Student: A phenylalanine in a loop stands out at this site on the target, a Streptomyces DUF4260 family protein. The binder is a nanobody, numbered sequentially rather than by an antibody scheme.

Target: MRRRTAWTYRTPWGRTLSATAGLAALYAGVRLGGPRDRLLWTCAVLPDVALLYGAASAPTFDPLPRYAVRPYNVLHSPGVPLVLLGAARAVRSRRPAVAACGWLAHIAVDRAWGYGPRAADGSRL

Starting binder: QVQLVESGGGLVQPGGSLRLSCVASGFTFGVIFENWFRQAPGKEREFVAGVNRLVDRTYYADSVKGRFTVSRDDAKNTVYLQMNSLKPEDTGVYYCKREDLFPFDDLWGQGTQVTVSS

The two are predicted to dock like this:
């Protein structure tokens, strides 16, 4: 079954839009937290902890080991960072928004380079 | 931009040996995997051997264990595949691949043909 968001990482125009979204998210995060904000940059690199977790006992990222597929997909889906944006608005605090910006920037940059969610067997979709 | 160039392929009789080289031009930061894959005609590309630099381990497909050895020369930015006791089923195009955490490093070499035939 094809993913409805596959165009964001499989088409040239979708990848261009993803790149633009990633740069915009990073810019917004820098404006909200500053260029040295540790939360911003932690969340911008944090999703790839799932790749390091997979690399612990594997020869390659493709396919990703089965034990790392769910953590990878959760960390590379926009659901949680979008909840953080909503929470920031609800509690009128910049900190969840800064985190979301870094996290969304990571996801969008991945889509720009053609990377999407992984199938259950760890293969690229 | 990083490029990978394989060399060392050729025609060899069963039981023979070949040494493949994969030279990377350019610098890659944070390389985690340096792998060899092969593809026989009409078949999917399959993992052969590689190095996981994060945990300093080598990996081999069951079909090549004991016959193939991966090594590297970091000064020359080169990865080697020593192939001994070659069999006709080892015939195919051999590719090197490097992987790191950054999404733009899904890079393959052009491939080098290995043919094992009497």
């Amino acid at each position: 079954m094809r993913r409805r968001t596959a165009w964001t990482y499989r088409t040239p125009w979708g990848r261009t839009l993803s790149a633009t979204a990633g740069l915009a998210a990073l810019y917004a995060g820098v404006r909200l937290g500053g260029p040295r904000d540790r939360l911003l940059w932690t969340c911008a690199v944090l999703p790839d902890v799932a790749l390091l977790y997979g690399a612990a006992s594997a020869p390659t990222f493709d396919p990703l080991p089965r034990y790392a597929v769910r953590p990878y997909n959760v960390l590379h889906s926009p659901g949680v960072p979008l909840v953080l944006l909503g929470a920031a608005r609800a509690v009128r605090s910049r900190r969840p928004a800064v985190a979301a910006c870094g996290w969304l920037a990571h996801i969008a940059v991945d889509r720009a380079w053609g990377y999407g969610p992984r199938a259950a067997d760890g293969s690229r979709l | 931009q990083v490029q990978l160039v394989e060399s060392g392929g050729g025609l060899v009789q069963p039981g023979g040996s070949l040494r493949l080289s994969c030279v990377a031009s350019g610098f890659t930061f944070g390389v985690i995997f340096e792998n060899w894959f092969r593809q026989a005609p009409g078949k999917e590309r399959e993992f052969v051997a590689g190095v996981n630099r994060l945990v300093d381990r080598t990996y081999y497909a069951d079909s090549v264990k004991g016959r193939f050895t991966v090594s590297r020369d970091d000064a020359k930015n080169t990865v080697y595949l020593q192939m001994n006791s070659l069999k006709p089923e080892d015939t195919g195009v051999y590719y090197c691949k490097r992987e790191d955490l950054f999404p733009f490093d899904d890079l393959w070499g052009q491939g080098t043909q290995v043919t094992v035939s009497s």

How do they meet?

Tutor: That residue, target Phe61, lies against binder Ile32, Phe33, Glu99 and Leu101. Nearby, target Pro59 meets binder Phe33, Phe47 and Tyr59. All structures and binding outcomes here are computed, not measured. Each variant is built on, and compared with, the best design so far, the incumbent.

Student: What about Phe102 to His, Asp105 to Gly and Asp106 to Thr in CDR3? The phenylalanine has no stable contact, and both aspartates graze target Tyr115.

Tutor: Together they are predicted to be neutral, so the incumbent stays. His102 and Thr106 only brush target Tyr115, and Gly105 makes no lasting contact.

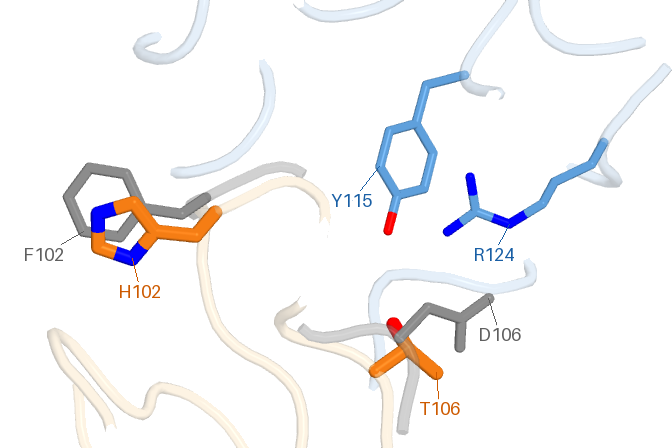
Phe102 to His and Asp106 to Thr near target Tyr115 and Arg124, with old side chains gray, new ones orange and target residues blue. In every panel, a dashed line is a polar contact in that particular model; the text follows the consensus of the predictions, so the two can differ.

Student: And Phe33 to Tyr? This CDR1 ring rests on target Ala55 and the loop from Ala58 to Phe61.

Tutor: Predicted affinity decreases sharply. No reliable pose emerges, so why this design tolerates the added hydroxyl so poorly is unclear.

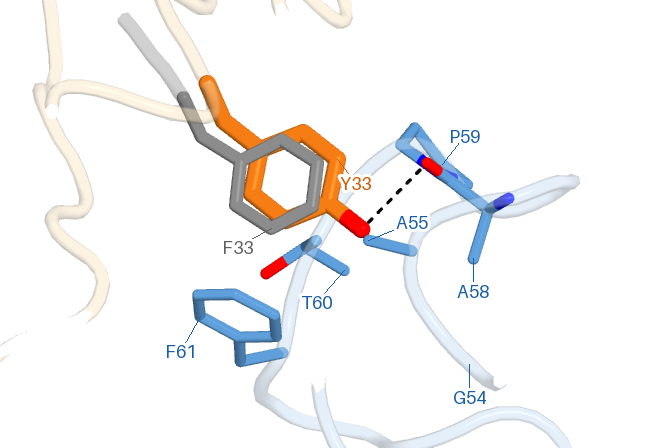
Phe33 to Tyr beside target Ala55, Pro59 and Phe61.

Student: In CDR2, Leu54 touches target Ala55. What does Leu54 to Arg do?

Tutor: It gives a far poorer predicted binder, with no dependable placement. A charge probably suits this nonpolar stretch of helix badly.

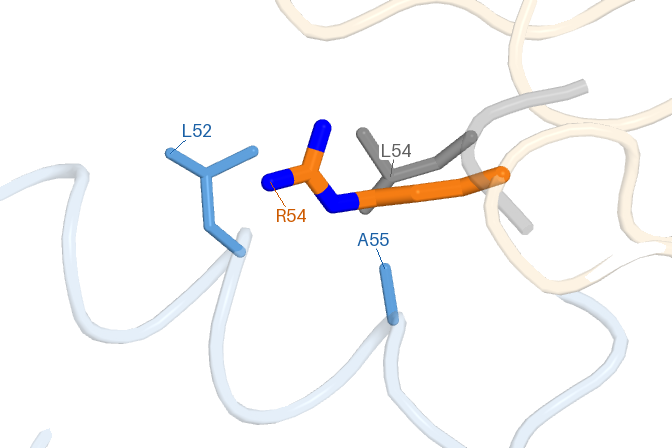
Leu54 to Arg near target Leu52 and Ala55.

Student: Take Phe33 to His, Tyr59 to Trp and Asp106 to Val. Both old rings contact target Pro59 and its neighbours, while the aspartate skims target Tyr115.

Tutor: The combination is predicted to be strongly deleterious, and the pose is uncertain. Disturbed packing around the loop is plausible, but no single change can be blamed.

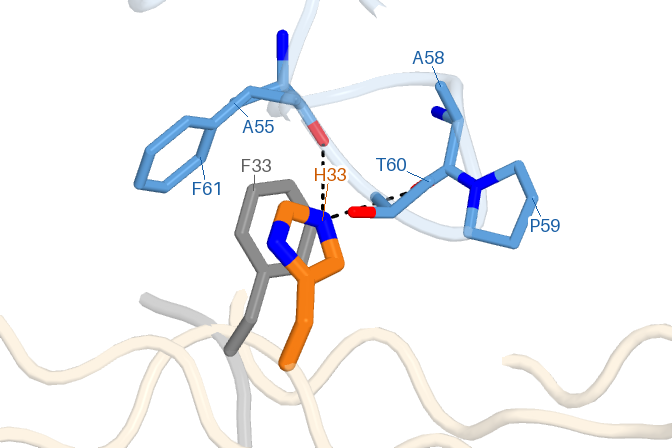
Phe33 to His beside target Pro59 and Phe61.

Student: What of Leu54 to Phe, Asp100 to Phe and Phe104 to Tyr? The old residues meet target Ala55, Phe61 (faintly) and Trp113, respectively.

Tutor: Predicted affinity increases, and this becomes the incumbent. Phe54 spans target Leu52, Ala55 and Ala56, Phe100 only grazes target Phe61, and the Tyr104 backbone hydrogen-bonds to target Tyr115. Broader nonpolar coverage of the helix may help, though the changes share the credit.

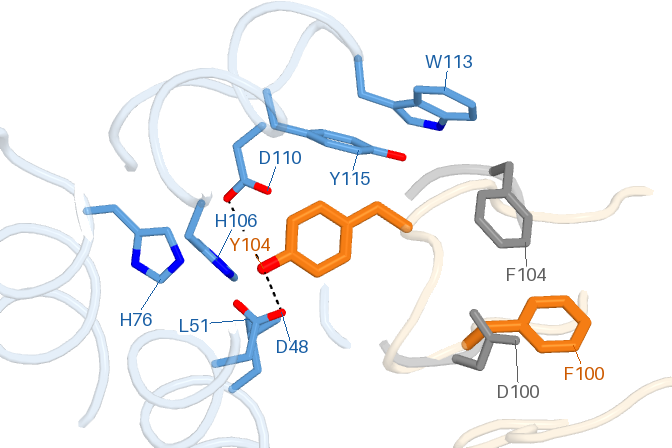
Phe104 to Tyr and Asp100 to Phe, with target Trp113 and Tyr115 and the old binder laid onto the new pose.

Student: Then Tyr104 to Arg, at the residue bonded to target Tyr115?

Tutor: Predicted affinity holds level, and tyrosine stays. Arginine keeps the bond, presumably because it comes from the backbone.

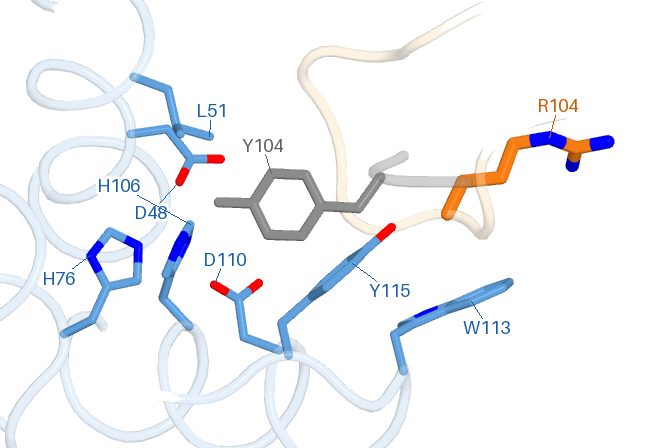
Tyr104 to Arg near target Asp110, Trp113 and Tyr115.

Student: Binder Asp105 lightly touches target Trp113 and Tyr115. How does Asp105 to Leu fare?

Tutor: It is a better predicted binder and is carried forward. Leu105 itself has no persistent contact, but binder Leu101, Pro103 and Tyr104 gain packing against target Asp48, Tyr115 and Trp113, respectively, while the Tyr104 backbone bond disappears. The benefit seems indirect, perhaps from resettling CDR3 or shedding negative charge near an acidic surface.

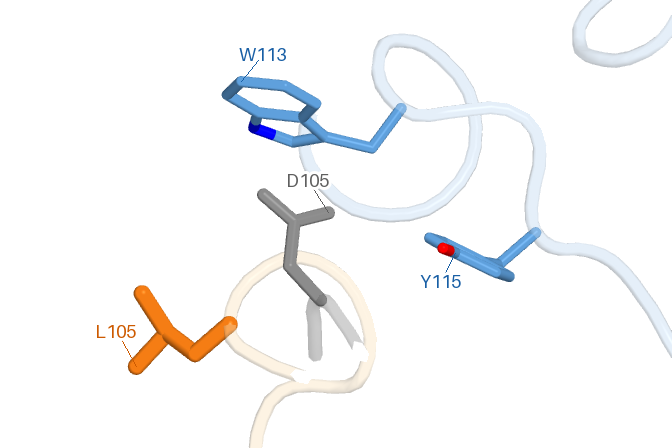
Asp105 to Leu near target Trp113 and Tyr115.

Student: And Tyr59 to Phe, where the CDR2 ring lies along target Ser57, Ala58 and Pro59?

Tutor: That is predicted to be neutral and is not kept. The same packing remains, suggesting that the hydroxyl is dispensable.

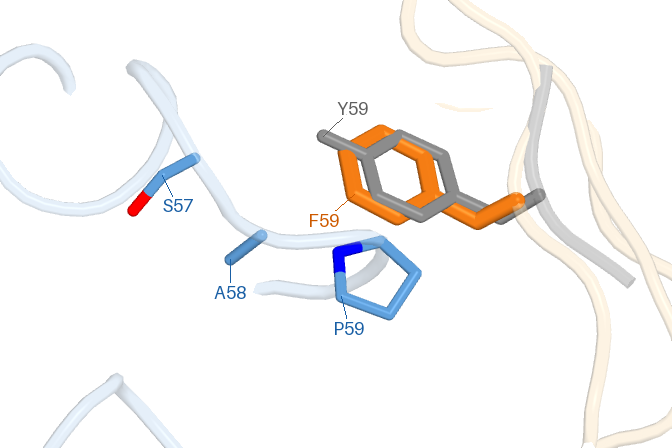
Tyr59 to Phe beside target Ser57, Ala58 and Pro59.

Student: Consider Phe54 to Leu, Phe100 to Tyr and Leu101 to Gly. Phe54 covers target Leu52, Ala55 and Ala56, Phe100 brushes target Phe61, and Leu101 meets target Asp48, Leu51 and Leu52.

Tutor: This is a poorer predicted binder. Leu54 reaches only target Ala55, Tyr100 remains marginal, and Gly101 loses its hold. Other CDR3 contacts shift, but apparently cannot replace the lost helix packing.

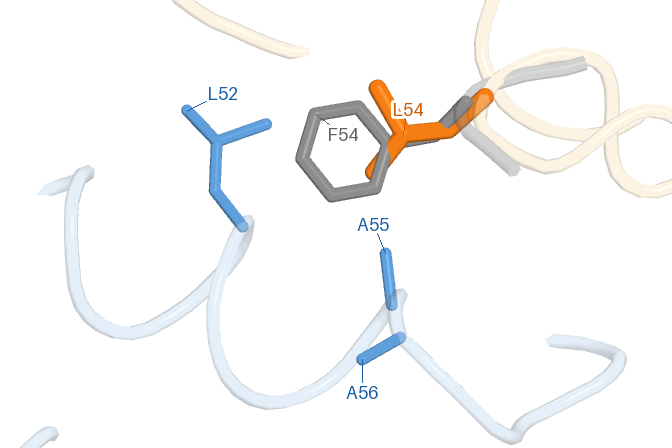
Phe54 to Leu beside target Leu52, Ala55 and Ala56.

Student: Binder Val55 sits on target Ala56. What about Val55 to Leu?

Tutor: Predicted affinity decreases. Leucine touches the same alanine, so the contacts leave the loss unexplained.

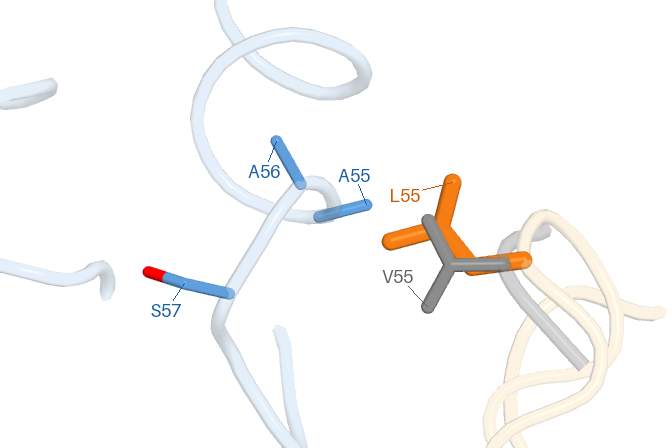
Val55 to Leu near target Ala55, Ala56 and Ser57.

Student: How about Phe33 to Trp, at the ring against target Ala55 and the Phe61 loop?

Tutor: The variant is a much poorer predicted binder, without a trustworthy pose. The double ring may be too bulky.

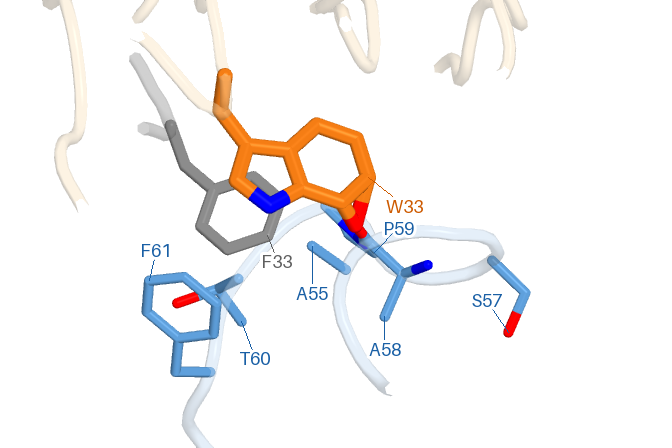
Phe33 to Trp beside target Ala58, Pro59 and Phe61.

Student: And Phe33 to Val, starting from those same contacts?

Tutor: Predicted affinity falls steeply, again with no settled pose. A short, branched side chain probably cannot span the surface that phenylalanine covers.

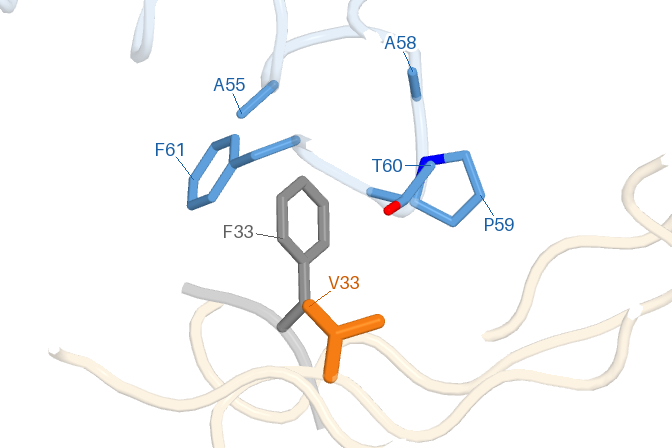
Phe33 to Val beside target Ala55, Pro59 and Phe61.

Student: What happens with Val55 to Gly, Phe100 to Asp and Asp106 to Thr? The valine contacts target Ala56, the phenylalanine skims target Phe61, and the aspartate has no regular partner.

Tutor: They are predicted to be highly deleterious, and the binder cannot be placed with confidence. Lost packing, a looser CDR2 or the restored charge at binder position 100 could each contribute.

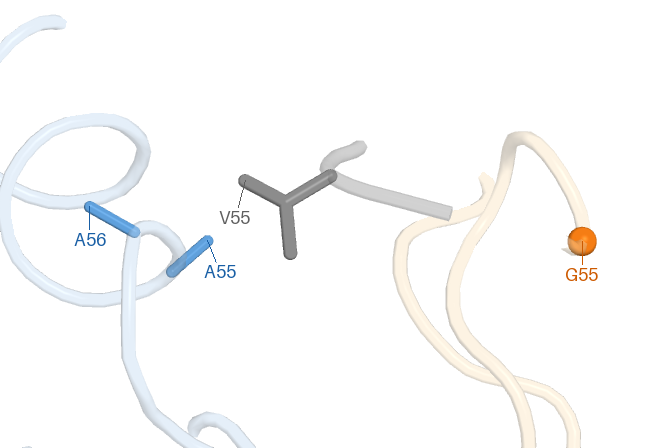
Val55 to Gly near target Ala55 and Ala56, with the variant laid onto the earlier design's pose.

Student: Binder Tyr104 now leans on target Trp113 and Tyr115. What does Tyr104 to Ile do?

Tutor: Predicted binding is about the same, so the incumbent stands. Isoleucine retains only the contact with target Trp113, suggesting that a ring is optional here.

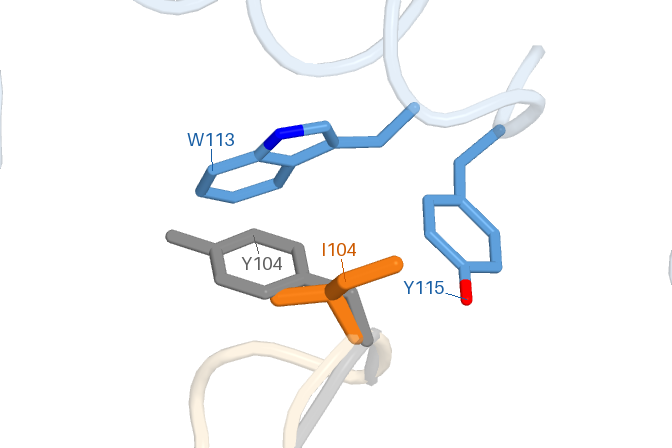
Tyr104 to Ile beside target Trp113 and Tyr115.

Student: And Phe102 to Lys, where the ring just reaches target Asp48?

Tutor: The change is predicted to be beneficial and enters the incumbent. Lys102 forms salt bridges with target Asp48 and Asp110. Its long, positive side chain likely exploits acidic groups that offered phenylalanine little.

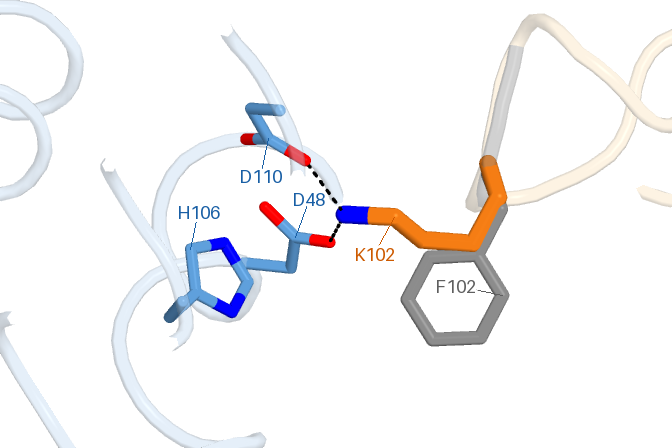
Phe102 to Lys near target Asp48, His106 and Asp110.

Student: What does Phe33 to Tyr do in this incumbent? The ring still covers target Ala55 and Ala58 through Phe61.

Tutor: This time it is predicted to be neutral, and phenylalanine stays. Tyrosine preserves the packing and adds a hydrogen bond to the backbone of target Ala58. Perhaps the intervening changes anchor the binder well enough to accommodate the hydroxyl. The same change can behave very differently in another background.

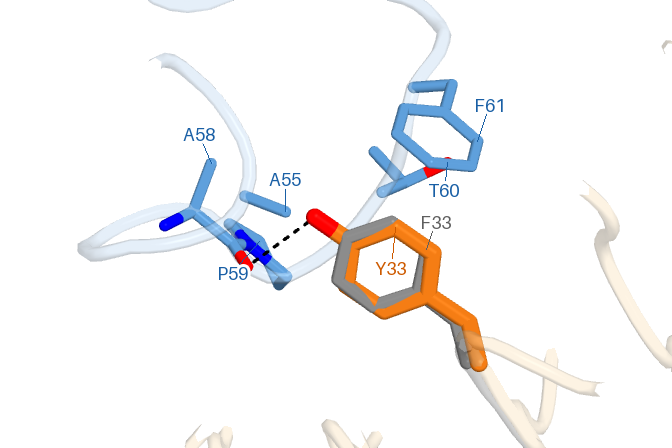
Phe33 to Tyr beside target Ala58, Pro59 and Phe61.

Student: Take Phe54 to Leu, Tyr59 to Val and Leu101 to Tyr. Phe54 and Leu101 cover the helix around target Leu52, and Tyr59 lines target Ser57 through Pro59.

Tutor: Predicted affinity decreases greatly. Leu54 loses target Ala56, Val59 keeps only target Pro59, and Tyr101 merely grazes target Asp48, Leu51 and Phe61. Thinner packing across these positions probably outweighs a new hydrogen bond from binder Lys102 to target His106.

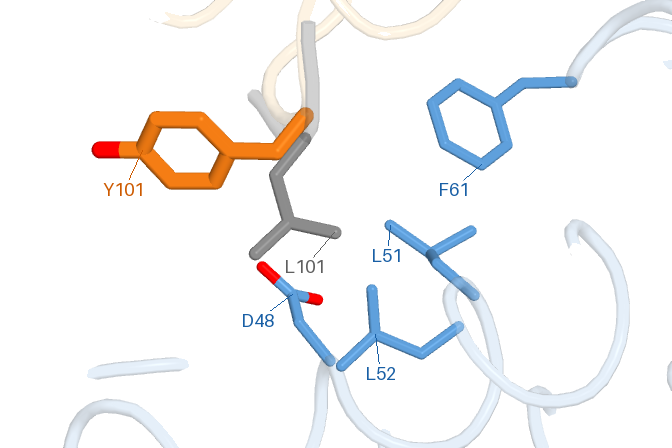
Leu101 to Tyr near target Asp48, Leu51, Leu52 and Phe61.

Student: Which design comes out best overall?

Tutor: The one carrying Leu54 to Phe, Asp100 to Phe, Phe102 to Lys, Phe104 to Tyr and Asp105 to Leu. It is a far better predicted binder than the start, with a confidently modelled interface.

Final binder: QVQLVESGGGLVQPGGSLRLSCVASGFTFGVIFENWFRQAPGKEREFVAGVNRFVDRTYYADSVKGRFTVSRDDAKNTVYLQMNSLKPEDTGVYYCKREFLKPYLDLWGQGTQVTVSS

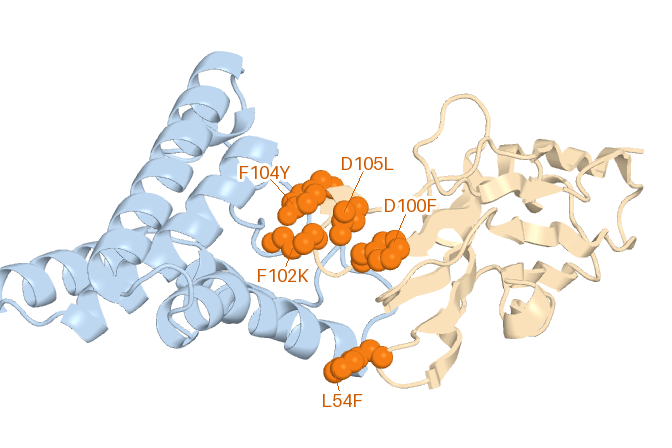
The whole final complex, with the target pale blue, the binder pale orange and side chains that differ from the start as orange spheres.

Student: So what does this target want from a binder?

Tutor: Against its loop, the predictions favor phenylalanine at binder position 33 and tyrosine or phenylalanine at 59. Binder Asn35, Asn52 and Glu99 hydrogen-bond to that loop's backbone, though no variant tests them. Along the helix, the predictions favor nonpolar packing from binder Phe54, Val55 and Leu101, with the evidence for Phe54 and Leu101 coming from combined changes. They also favor lysine at binder 102, facing target Asp48 and Asp110, and leucine over aspartate at binder 105, while 104 tolerates varied side chains.

In the binder, they disfavor tryptophan or valine at 33, arginine at 54, leucine at 55, and combinations that strip packing from the helix. Tyrosine at 33 depends on the rest of the design.